# Side-chain choices in a minibinder for a Serratia DUF7480 protein

An arginine ends the chain of the DUF7480 domain-containing protein from Serratia, offering a binder both a positive charge and a long side chain to lean against. It borders a site made of strands, loops and a short helix, addressed here by a 65-residue, three-helix minibinder. All structures and binding changes below are computational predictions, not experimental observations.

Target sequence: MIMEKRKYLATLCSILMLSACESRILDIQAAKVNVVDDKVCLQVPAKSHEYLNGIQIVEADKENEAFRKYFDVNESQPLLLSQDSCVPDFGYPFKEGHTYGFLTETFFKGEGQSGGRNFSSSFRLYRESGVLKVEQIR

Starting binder sequence: MDEEIFYRIERPFFDNLIDRAVAGKGKSDPSNYYGKKYKGFSEEEYERQAEEDFEEFFKEFLEQQ

Co-folded model of the target and the binder:
Amino acid sequence: MIMEKRKYLATLCSILMLSACESRILDIQAAKVNVVDDKVCLQVPAKSHEYLNGIQIVEADKENEAFRKYFDVNESQPLLLSQDSCVPDFGYPFKEGHTYGFLTETFFKGEGQSGGRNFSSSFRLYRESGVLKVEQIR
Amino acid sequence: MDEEIFYRIERPFFDNLIDRAVAGKGKSDPSNYYGKKYKGFSEEEYERQAEEDFEEFFKEFLEQQ
Repeated sequence: MIMEKRKYLATLCSILMLSACESRILDIQAAKVNVVDDKVCLQVPAKSHEYLNGIQIVEADKENEAFRKYFDVNESQPLLLSQDSCVPDFGYPFKEGHTYGFLTETFFKGEGQSGGRNFSSSFRLYRESGVLKVEQIR
Repeated sequence: MDEEIFYRIERPFFDNLIDRAVAGKGKSDPSNYYGKKYKGFSEEEYERQAEEDFEEFFKEFLEQQ
């Protein structure tokens, strides 16, 4: 009797947890941030035929001066994203000792492809013993 | 402190993405994600839902701390 009730409770909880995220109109997934070749490198889990739509970069304490660069998705040569490469920052001047957010918006292009996704990371950038490092907040 | 920093960074992202959606400029296009469910939303309806989405997003961050 007790084992039967626990079985049903576990099933019910799993179903309820799975349905919690269906109501969102805007989703921002986690990106990874690392240092590659002494530069900030944002990486997203890009899927097949997933292209760069644009980026946003915000410096903490200067949030009203966000850097934003967006492209026309009808461009003949949009940038294909890869999980093994860095999202371009277009020369944004990251400074050590500062805190940033870096958002990437993507889109899908190809036969039967539509939509896009959003990814971000928040991080502190610092240099320790001559080595550039990030501390990811999210 | 991390909570306040996260909020101050991610809030501008959310607000901008919603403004783009309302203006019909989003390339990660709400009409592809939201259009079947939220097509015809007024600006006020999008903003209300975005506020709810941000609150849930922030709550998830707090739960991971």

The binder's first helix crosses the target's strands, while its third passes the target's Arg24, Ile25 and Leu26 and reaches that terminal Arg138. Each trial mutates the reference, meaning the best binder so far, initially the starting design.

## Trial 1: E10S and Q49L

Binder Glu10, in helix 1, hydrogen-bonds to target Ser120, and Gln49, in helix 3, rests against target Ile25. With both mutated, the binder is predicted to bind more tightly and becomes the reference. Ser10 makes no lasting contact, while Leu49 stays on Ile25. Leucine plausibly suits that nonpolar neighbour better than an amide does, but neither mutation is tested alone. Both carry forward.

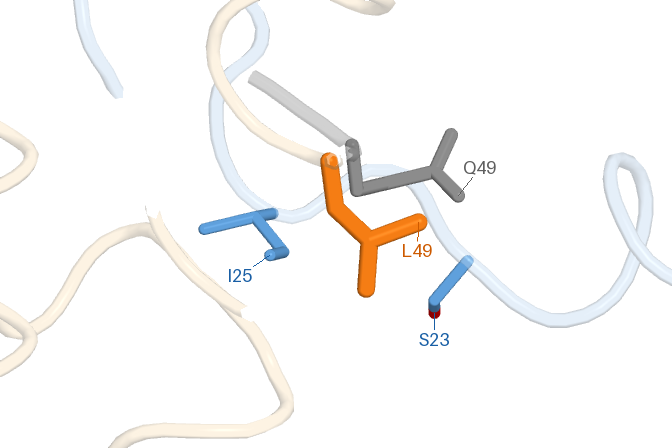
Q49L beside target Ser23 and Ile25, with the old side chain gray, the new one orange and target residues blue. Dashes in these pictures mark polar contacts in a single prediction; the description keeps to bonds found in a majority of the models.

## Trial 2: R8G, L49D, D53P and E56R

Binder Arg8 forms salt bridges with target Asp61 and Glu63. In helix 3, Leu49 touches target Ile25, Glu56 touches target Arg24, and Asp53 hydrogen-bonds to the target backbone at Ile25 and Leu26. The variant is predicted to bind far more weakly, and no reliable binding arrangement emerges. Glycine and proline may destabilize the helices, besides removing polar contacts.

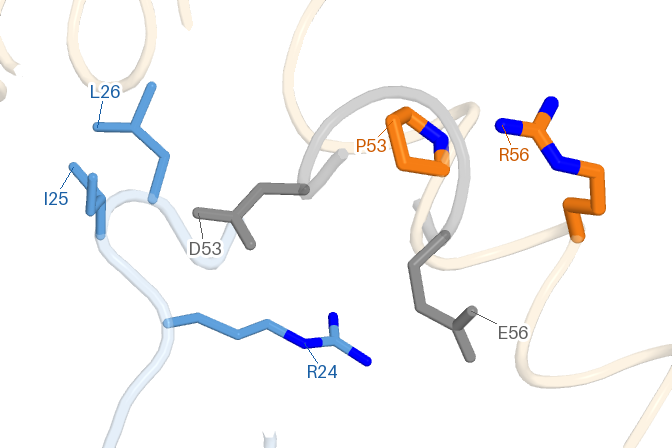
D53P and E56R, overlaid on the reference pose, near target Arg24, Ile25 and Leu26.

## Trial 3: F6N, F13H, F14H and Y33F

Binder Phe13 covers a strand patch including target Val58, Gly101 and Leu103. Phe6 meets target Ser122 and Arg138, Phe14 meets target Leu26 and Ile28, and Tyr33 meets target Gly115. Much weaker binding is predicted, and the binder cannot be placed with confidence. Making three nonpolar positions polar probably spoils the binding face of helix 1.

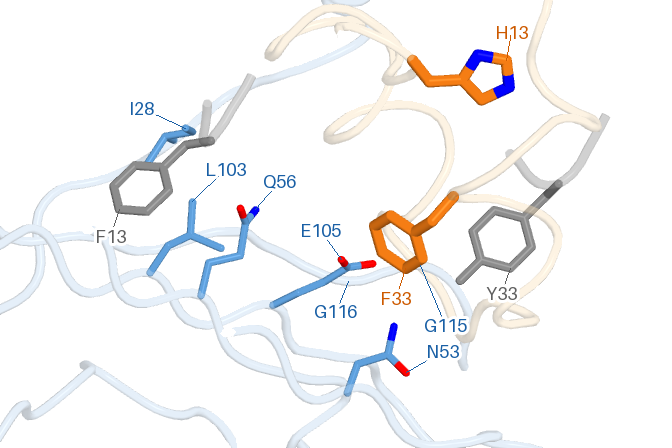
Y33F and F13H, overlaid on the reference pose, with target Gln56, Leu103, Glu105 and Gly115.

## Trial 4: K27A and D53F

Lys27, in the binder's loop, touches target Phe107 and uses its backbone to bond with target Glu105 and Gly116. Binder Asp53 holds the backbone of the target's short helix. This pair is predicted to weaken binding. Ala27 keeps only the Glu105 bond of the two, and Phe53 lies on target Ile25 and Leu26 without hydrogen bonds. Nonpolar contact apparently does not repay those losses.

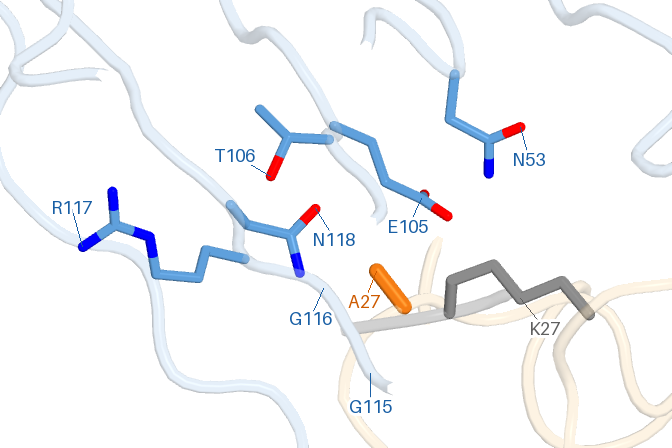
K27A among target Asn53, Glu105, Gly116 and Asn118.

## Trial 5: F6L and F14Y

In helix 1, Phe6 lies against target Ser122 and Arg138, and Phe14 against target Leu26 and Ile28. The mutated binder is predicted to bind more weakly. Leu6 contacts target Ile137 and Arg138, while Tyr14 keeps Leu26 but loses Ile28. The added hydroxyl may be poorly suited to those aliphatic side chains.

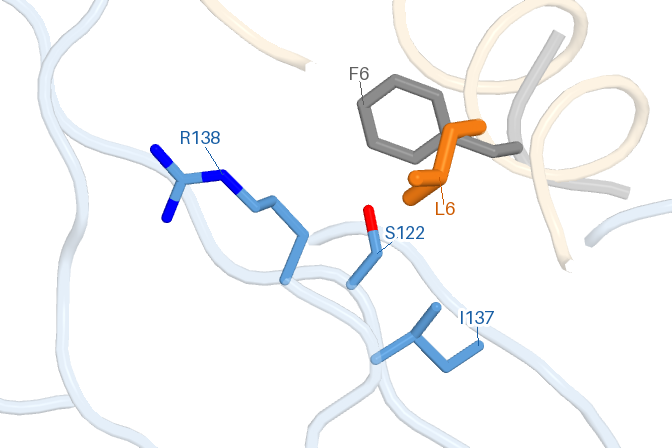
F6L beside target Ser122, Ile137 and Arg138.

## Trial 6: D2E and F13G

Binder Asp2 pairs with target Arg124, and the ring of Phe13 spreads across the target's strands. The prediction is for weaker binding. Glu2 loses the salt bridge and sits near the similarly charged target Glu135, while Gly13 retains only a backbone hydrogen bond to target Gln56. Charge repulsion and an uncovered nonpolar patch could both contribute.

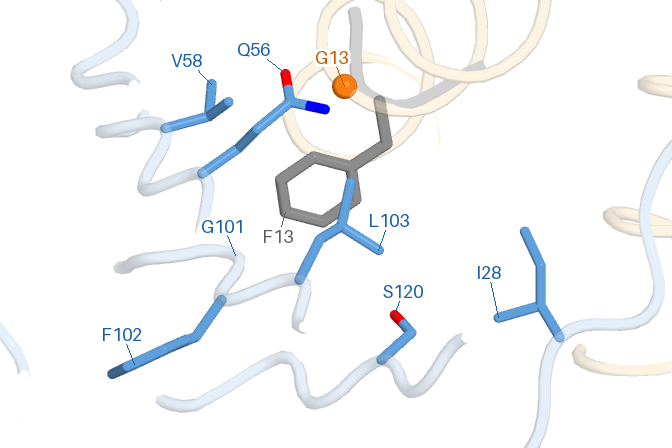
F13G with target Gln56, Val58, Gly101, Phe102 and Leu103.

## Trial 7: F6I and F14Y

Isoleucine now replaces the binder ring beside target Ser122 and Arg138, and tyrosine again replaces the one on target Leu26 and Ile28. This combination is predicted to bind more weakly. Ile6 reaches target Ile137 and Arg138, as leucine does, and Tyr14 again loses Ile28. Suspicion falls on the shared tyrosine, though it is not isolated.

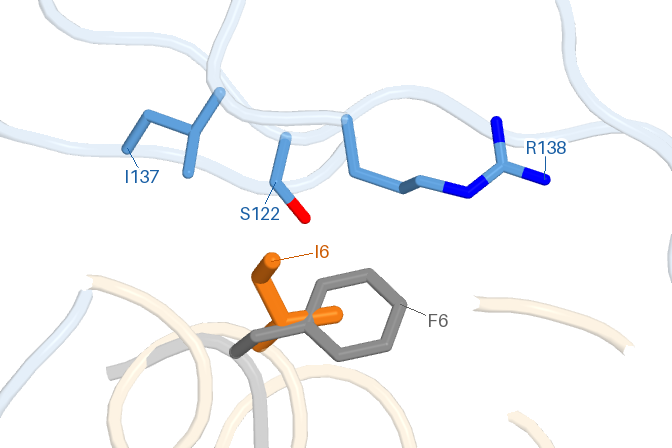
F6I beside target Ser122, Ile137 and Arg138.

## Trial 8: L17E and E60R

Leu17, in helix 1, nestles against target Leu26, Ile28 and Asn118, while Glu60, in helix 3, forms a salt bridge with target Arg24. Binding is predicted to be far weaker, and the binder shifts. Glu17 lies near the negative target Glu105, and Arg60 has no stable partner. The likely costs are an acid in a largely nonpolar spot and a broken charge pair.

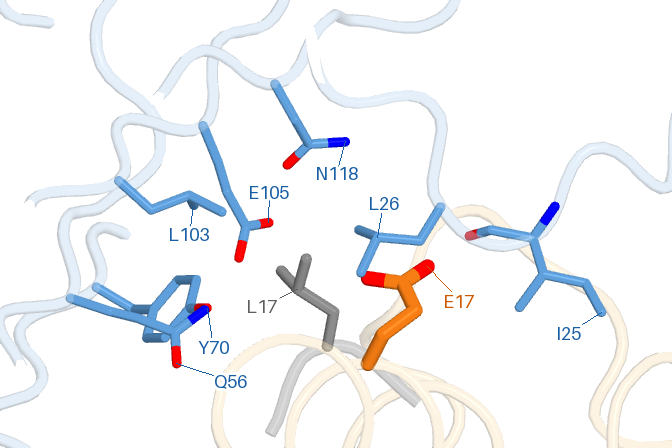
L17E among target Leu26, Leu103, Glu105 and Asn118.

## Trial 9: K27I, D29L, D53G and F61R

Binder Lys27 bonds to target Glu105 and Gly116, and Asp29 grazes target Ile25. Asp53 bonds to the target's short helix, and Phe61 covers target Ile137 and Arg138. The result is predicted to bind much more weakly. In a shifted pose, Ile27 touches target Phe107 and Gly115 without the backbone bonds, and the other new residues make no steady contact. Several anchors seem to loosen together.

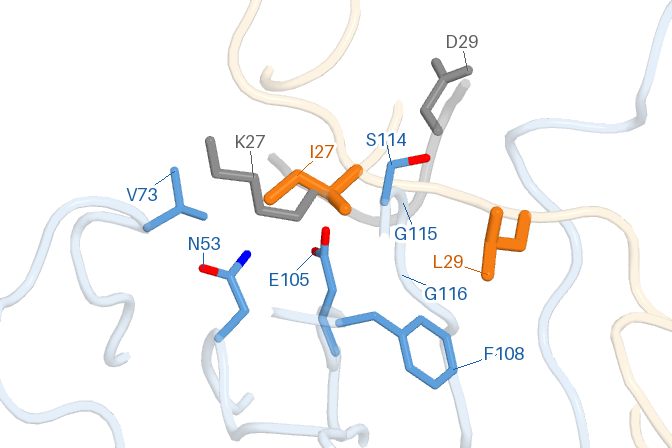
K27I and D29L near target Glu105, Ser114, Gly115 and Gly116.

## Trial 10: F6W and R20M

Binder Phe6 touches target Ser122 and Arg138. Farther along helix 1, Arg20 rests on target Tyr70 and pairs with target Glu105. Predicted binding weakens sharply. Trp6 touches only Arg138, and Met20 keeps Tyr70 but cannot form the salt bridge. The missing charge is a plausible cause, as is the bulk of tryptophan.

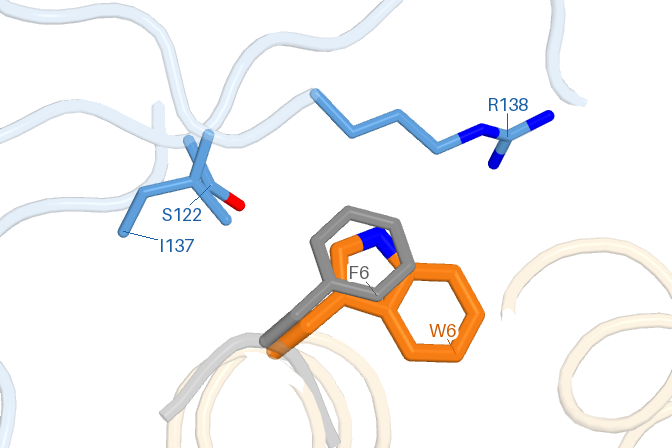
F6W beside target Ser122, Ile137 and Arg138.

## Trial 11: R8Y, S28E, Y33T and Y46P

Binder Arg8 pairs with target Asp61 and Glu63, and Ser28, in the loop, hydrogen-bonds to target Asn118. Binder Tyr33 and Tyr46 touch target Gly115 and Ile25, respectively. This variant is predicted to bind far more weakly, and it docks differently. Tyr8 meets Glu63 and Pro46 meets target Arg68, while Glu28 and Thr33 lack steady contacts. Lost polar bonds and a proline in helix 3 may explain the rearrangement.

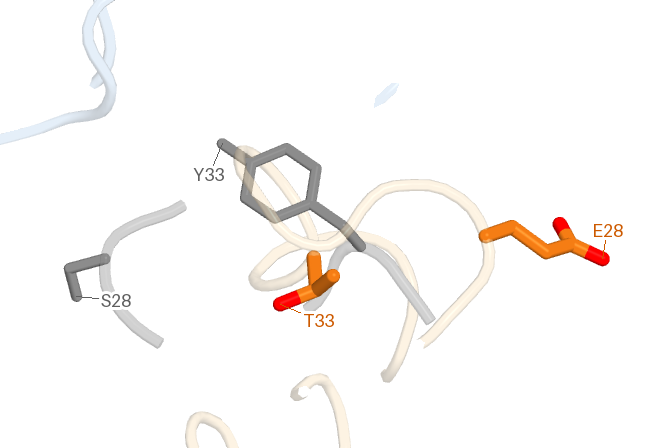
Y33T and S28E, with the reference binder overlaid on the new pose and no target residue near enough to draw.

## Trial 12: F14D, D29N, Y46W and E56H

Binder Phe14 sits on target Leu26 and Ile28. Tyr46 and, faintly, Asp29 touch target Ile25, and Glu56 touches target Arg24. Together the mutations are predicted to weaken binding greatly. The binder shifts, and among the new residues only Asp14 holds a contact, with Leu26. A carboxylate probably fits that nonpolar surface poorly.

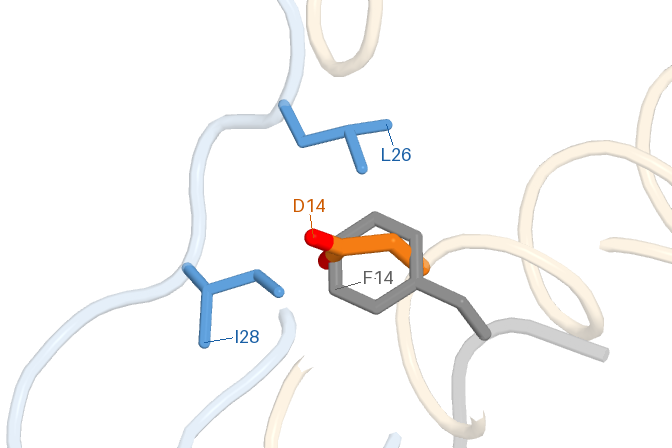
F14D beside target Leu26 and Ile28.

## Trial 13: A50W and D53Y

In helix 3, Ala50 only brushes target Ile25 and Leu26, whose backbone Asp53 hydrogen-bonds to. With two aromatics here, the binder is predicted to bind more weakly. Trp50 finds no steady partner, and Tyr53 lies on target Leu26 and Ile28 without the backbone bonds. As in trial 4, a ring seems an inadequate substitute for the aspartate.

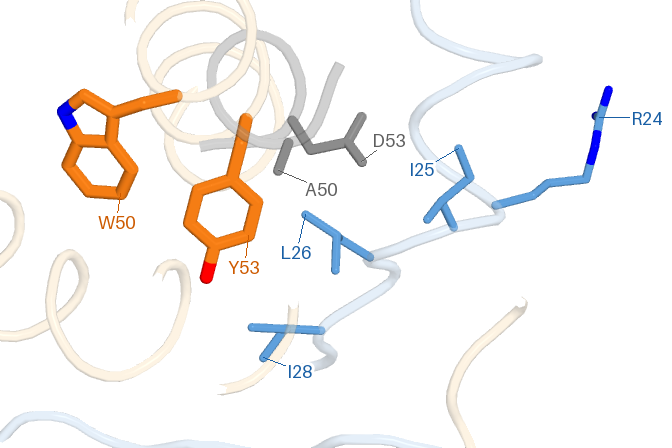
D53Y and A50W near target Arg24, Ile25, Leu26 and Ile28.

## Trial 14: P12D and D53V

Pro12, in helix 1, touches target Val58 and bonds through its backbone to target Arg68, while Asp53 grips the target's short helix. Far weaker binding is predicted. Asp12 gains a salt bridge to Arg68 but leaves Val58, Val53 touches only target Leu26, and binder Glu60 parts from target Arg24. The new charge pair apparently cannot offset these losses.

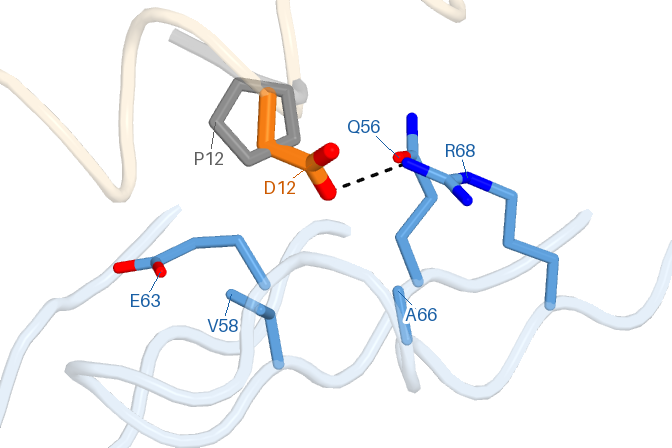
P12D among target Gln56, Val58, Glu63 and Arg68.

## Trial 15: F14Y and D29Y

Binder Phe14 contacts target Leu26 and Ile28, whereas Asp29, in helix 2, scarcely reaches target Ile25. The double tyrosine variant is predicted to bind more weakly. Both new rings touch Leu26, but position 14 again loses Ile28. The same outcome with a different companion mutation strengthens the inference that the hydroxyl at position 14 is unfavorable.

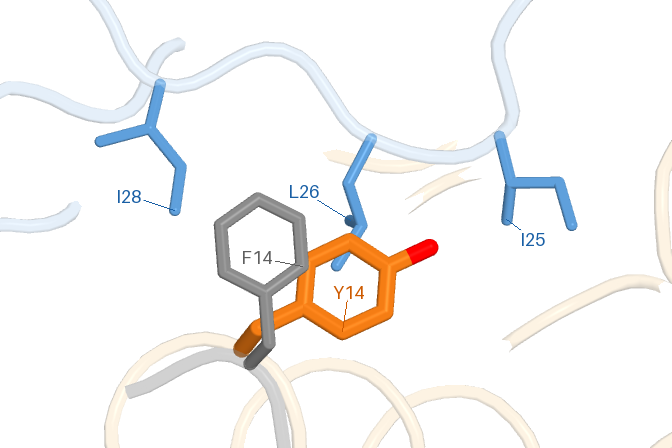
F14Y beside target Ile25, Leu26 and Ile28.

## Trial 16: I9Y, N16D, L17H and D29E

Binder Ile9 lies on target Val58, Ala60 and Tyr100, and Asn16 hydrogen-bonds to target Gln56 and Tyr70. Leu17 meets target Leu26, Ile28 and Asn118, and Asp29 skims target Ile25. The variant is predicted to bind much more weakly.

In the shifted pose, Tyr9 bonds to target Ser122, Asp16 pairs with target Arg68, and Glu29 grazes target Gly115. However, His17 keeps only Leu26, and binder Asp2 loses target Arg124. The new polar bonds seem to come at the expense of overall fit.

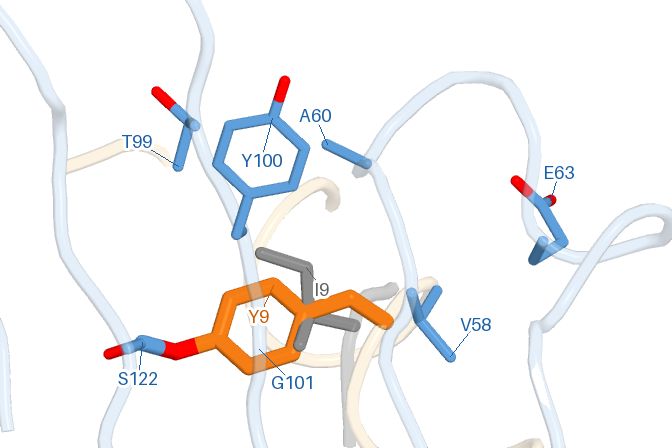
I9Y among target Val58, Ala60, Tyr100, Gly101 and Ser122.

## Trial 17: F6R and L49M

Binder Phe6 adjoins target Ser122 and Arg138, and Leu49 adjoins target Ile25. These mutations give weaker predicted binding. Arg6 lies along target Ile137 and Arg138 and bonds to the latter's backbone, while Met49 has no lasting contact. Bringing two arginines together may be costly, as may losing the contact with Ile25.

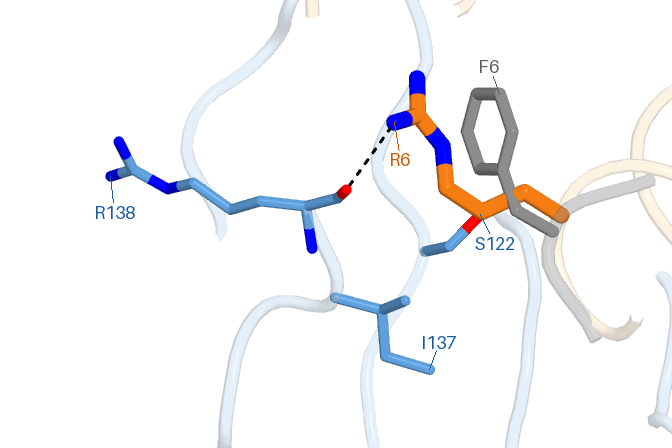
F6R beside target Ser122, Ile137 and Arg138.

## Trial 18: F6L, S10E, P30F and F61L

Binder Phe6 and Phe61 both lean on target Arg138, Ser10 has no steady partner, and Pro30, in helix 2, just reaches target Arg24. This variant is predicted to bind more tightly and becomes the reference, with all four mutations kept.

Glu10, the starting residue, again bonds to target Ser120 and now also forms a salt bridge with Arg138. Leu6 and Leu61 both touch that arginine, while Phe30 only brushes target Leu26 and Asn118. The smaller leucines may give Arg138 room to pair with Glu10, which could explain why the glutamate is dispensable in trial 1. No single mutation can be given the credit.

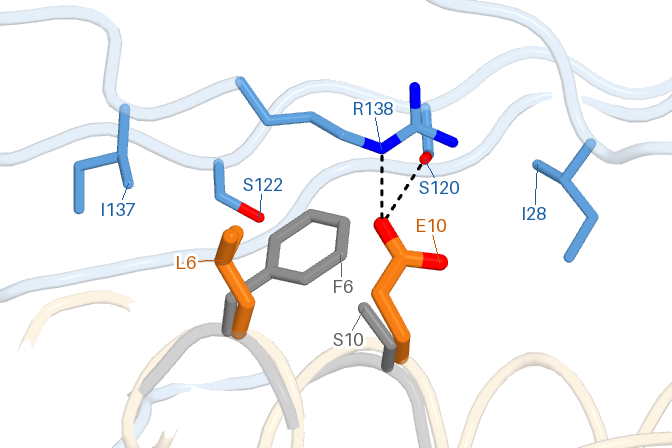
F6L and S10E near target Ser120, Ser122, Ile137 and Arg138.

## The best design and what the target wants

The trial 18 variant is the best of the series and is predicted to bind far more tightly than the start, with a confidently modelled interface. Its net mutations are F6L, P30F, Q49L and F61L.

Final binder sequence: MDEEILYRIERPFFDNLIDRAVAGKGKSDFSNYYGKKYKGFSEEEYERLAEEDFEEFFKELLEQQ

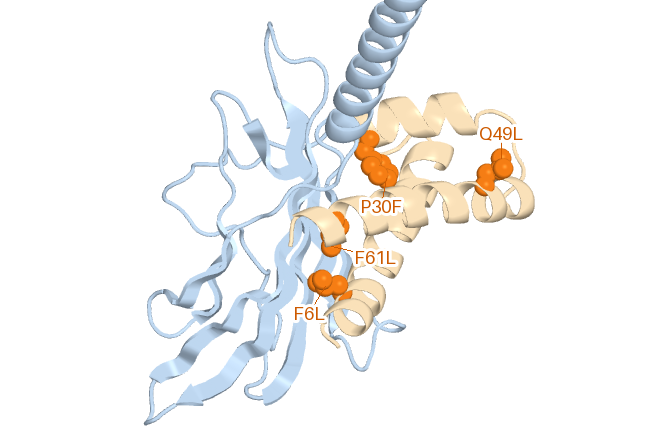
The final complex, with the target pale blue, the binder pale orange and side chains that differ from the start as orange spheres.

Because mutations always come in groups, preferences at single positions are inferences. The predictions favor a nonpolar face on helix 1: Phe13 over target Val58, Gly101 and Leu103, flanked by aliphatic Ile9 and Leu17. Around target Arg138, they favor leucines at binder positions 6 and 61 combined with Glu10.

Polar contacts surround this core. Binder Asp2 pairs with target Arg124, Arg20 pairs with target Glu105, and Asn16 bonds to target Gln56. In the binder's loop, the Lys27 backbone holds target Glu105 and Gly116, and the small Ser28 bonds to target Asn118.

The predictions also favor keeping binder Phe14, Leu49 and Asp53, since every variant that replaces them ranks lower. None holds a steady target contact in the final model, however, so contacts alone do not explain their value. The changes to avoid, by the same predictions, are polar or charged residues at positions 13, 14 and 17, new glycines or prolines within helices, and nonpolar replacements for Arg20 or Asp53.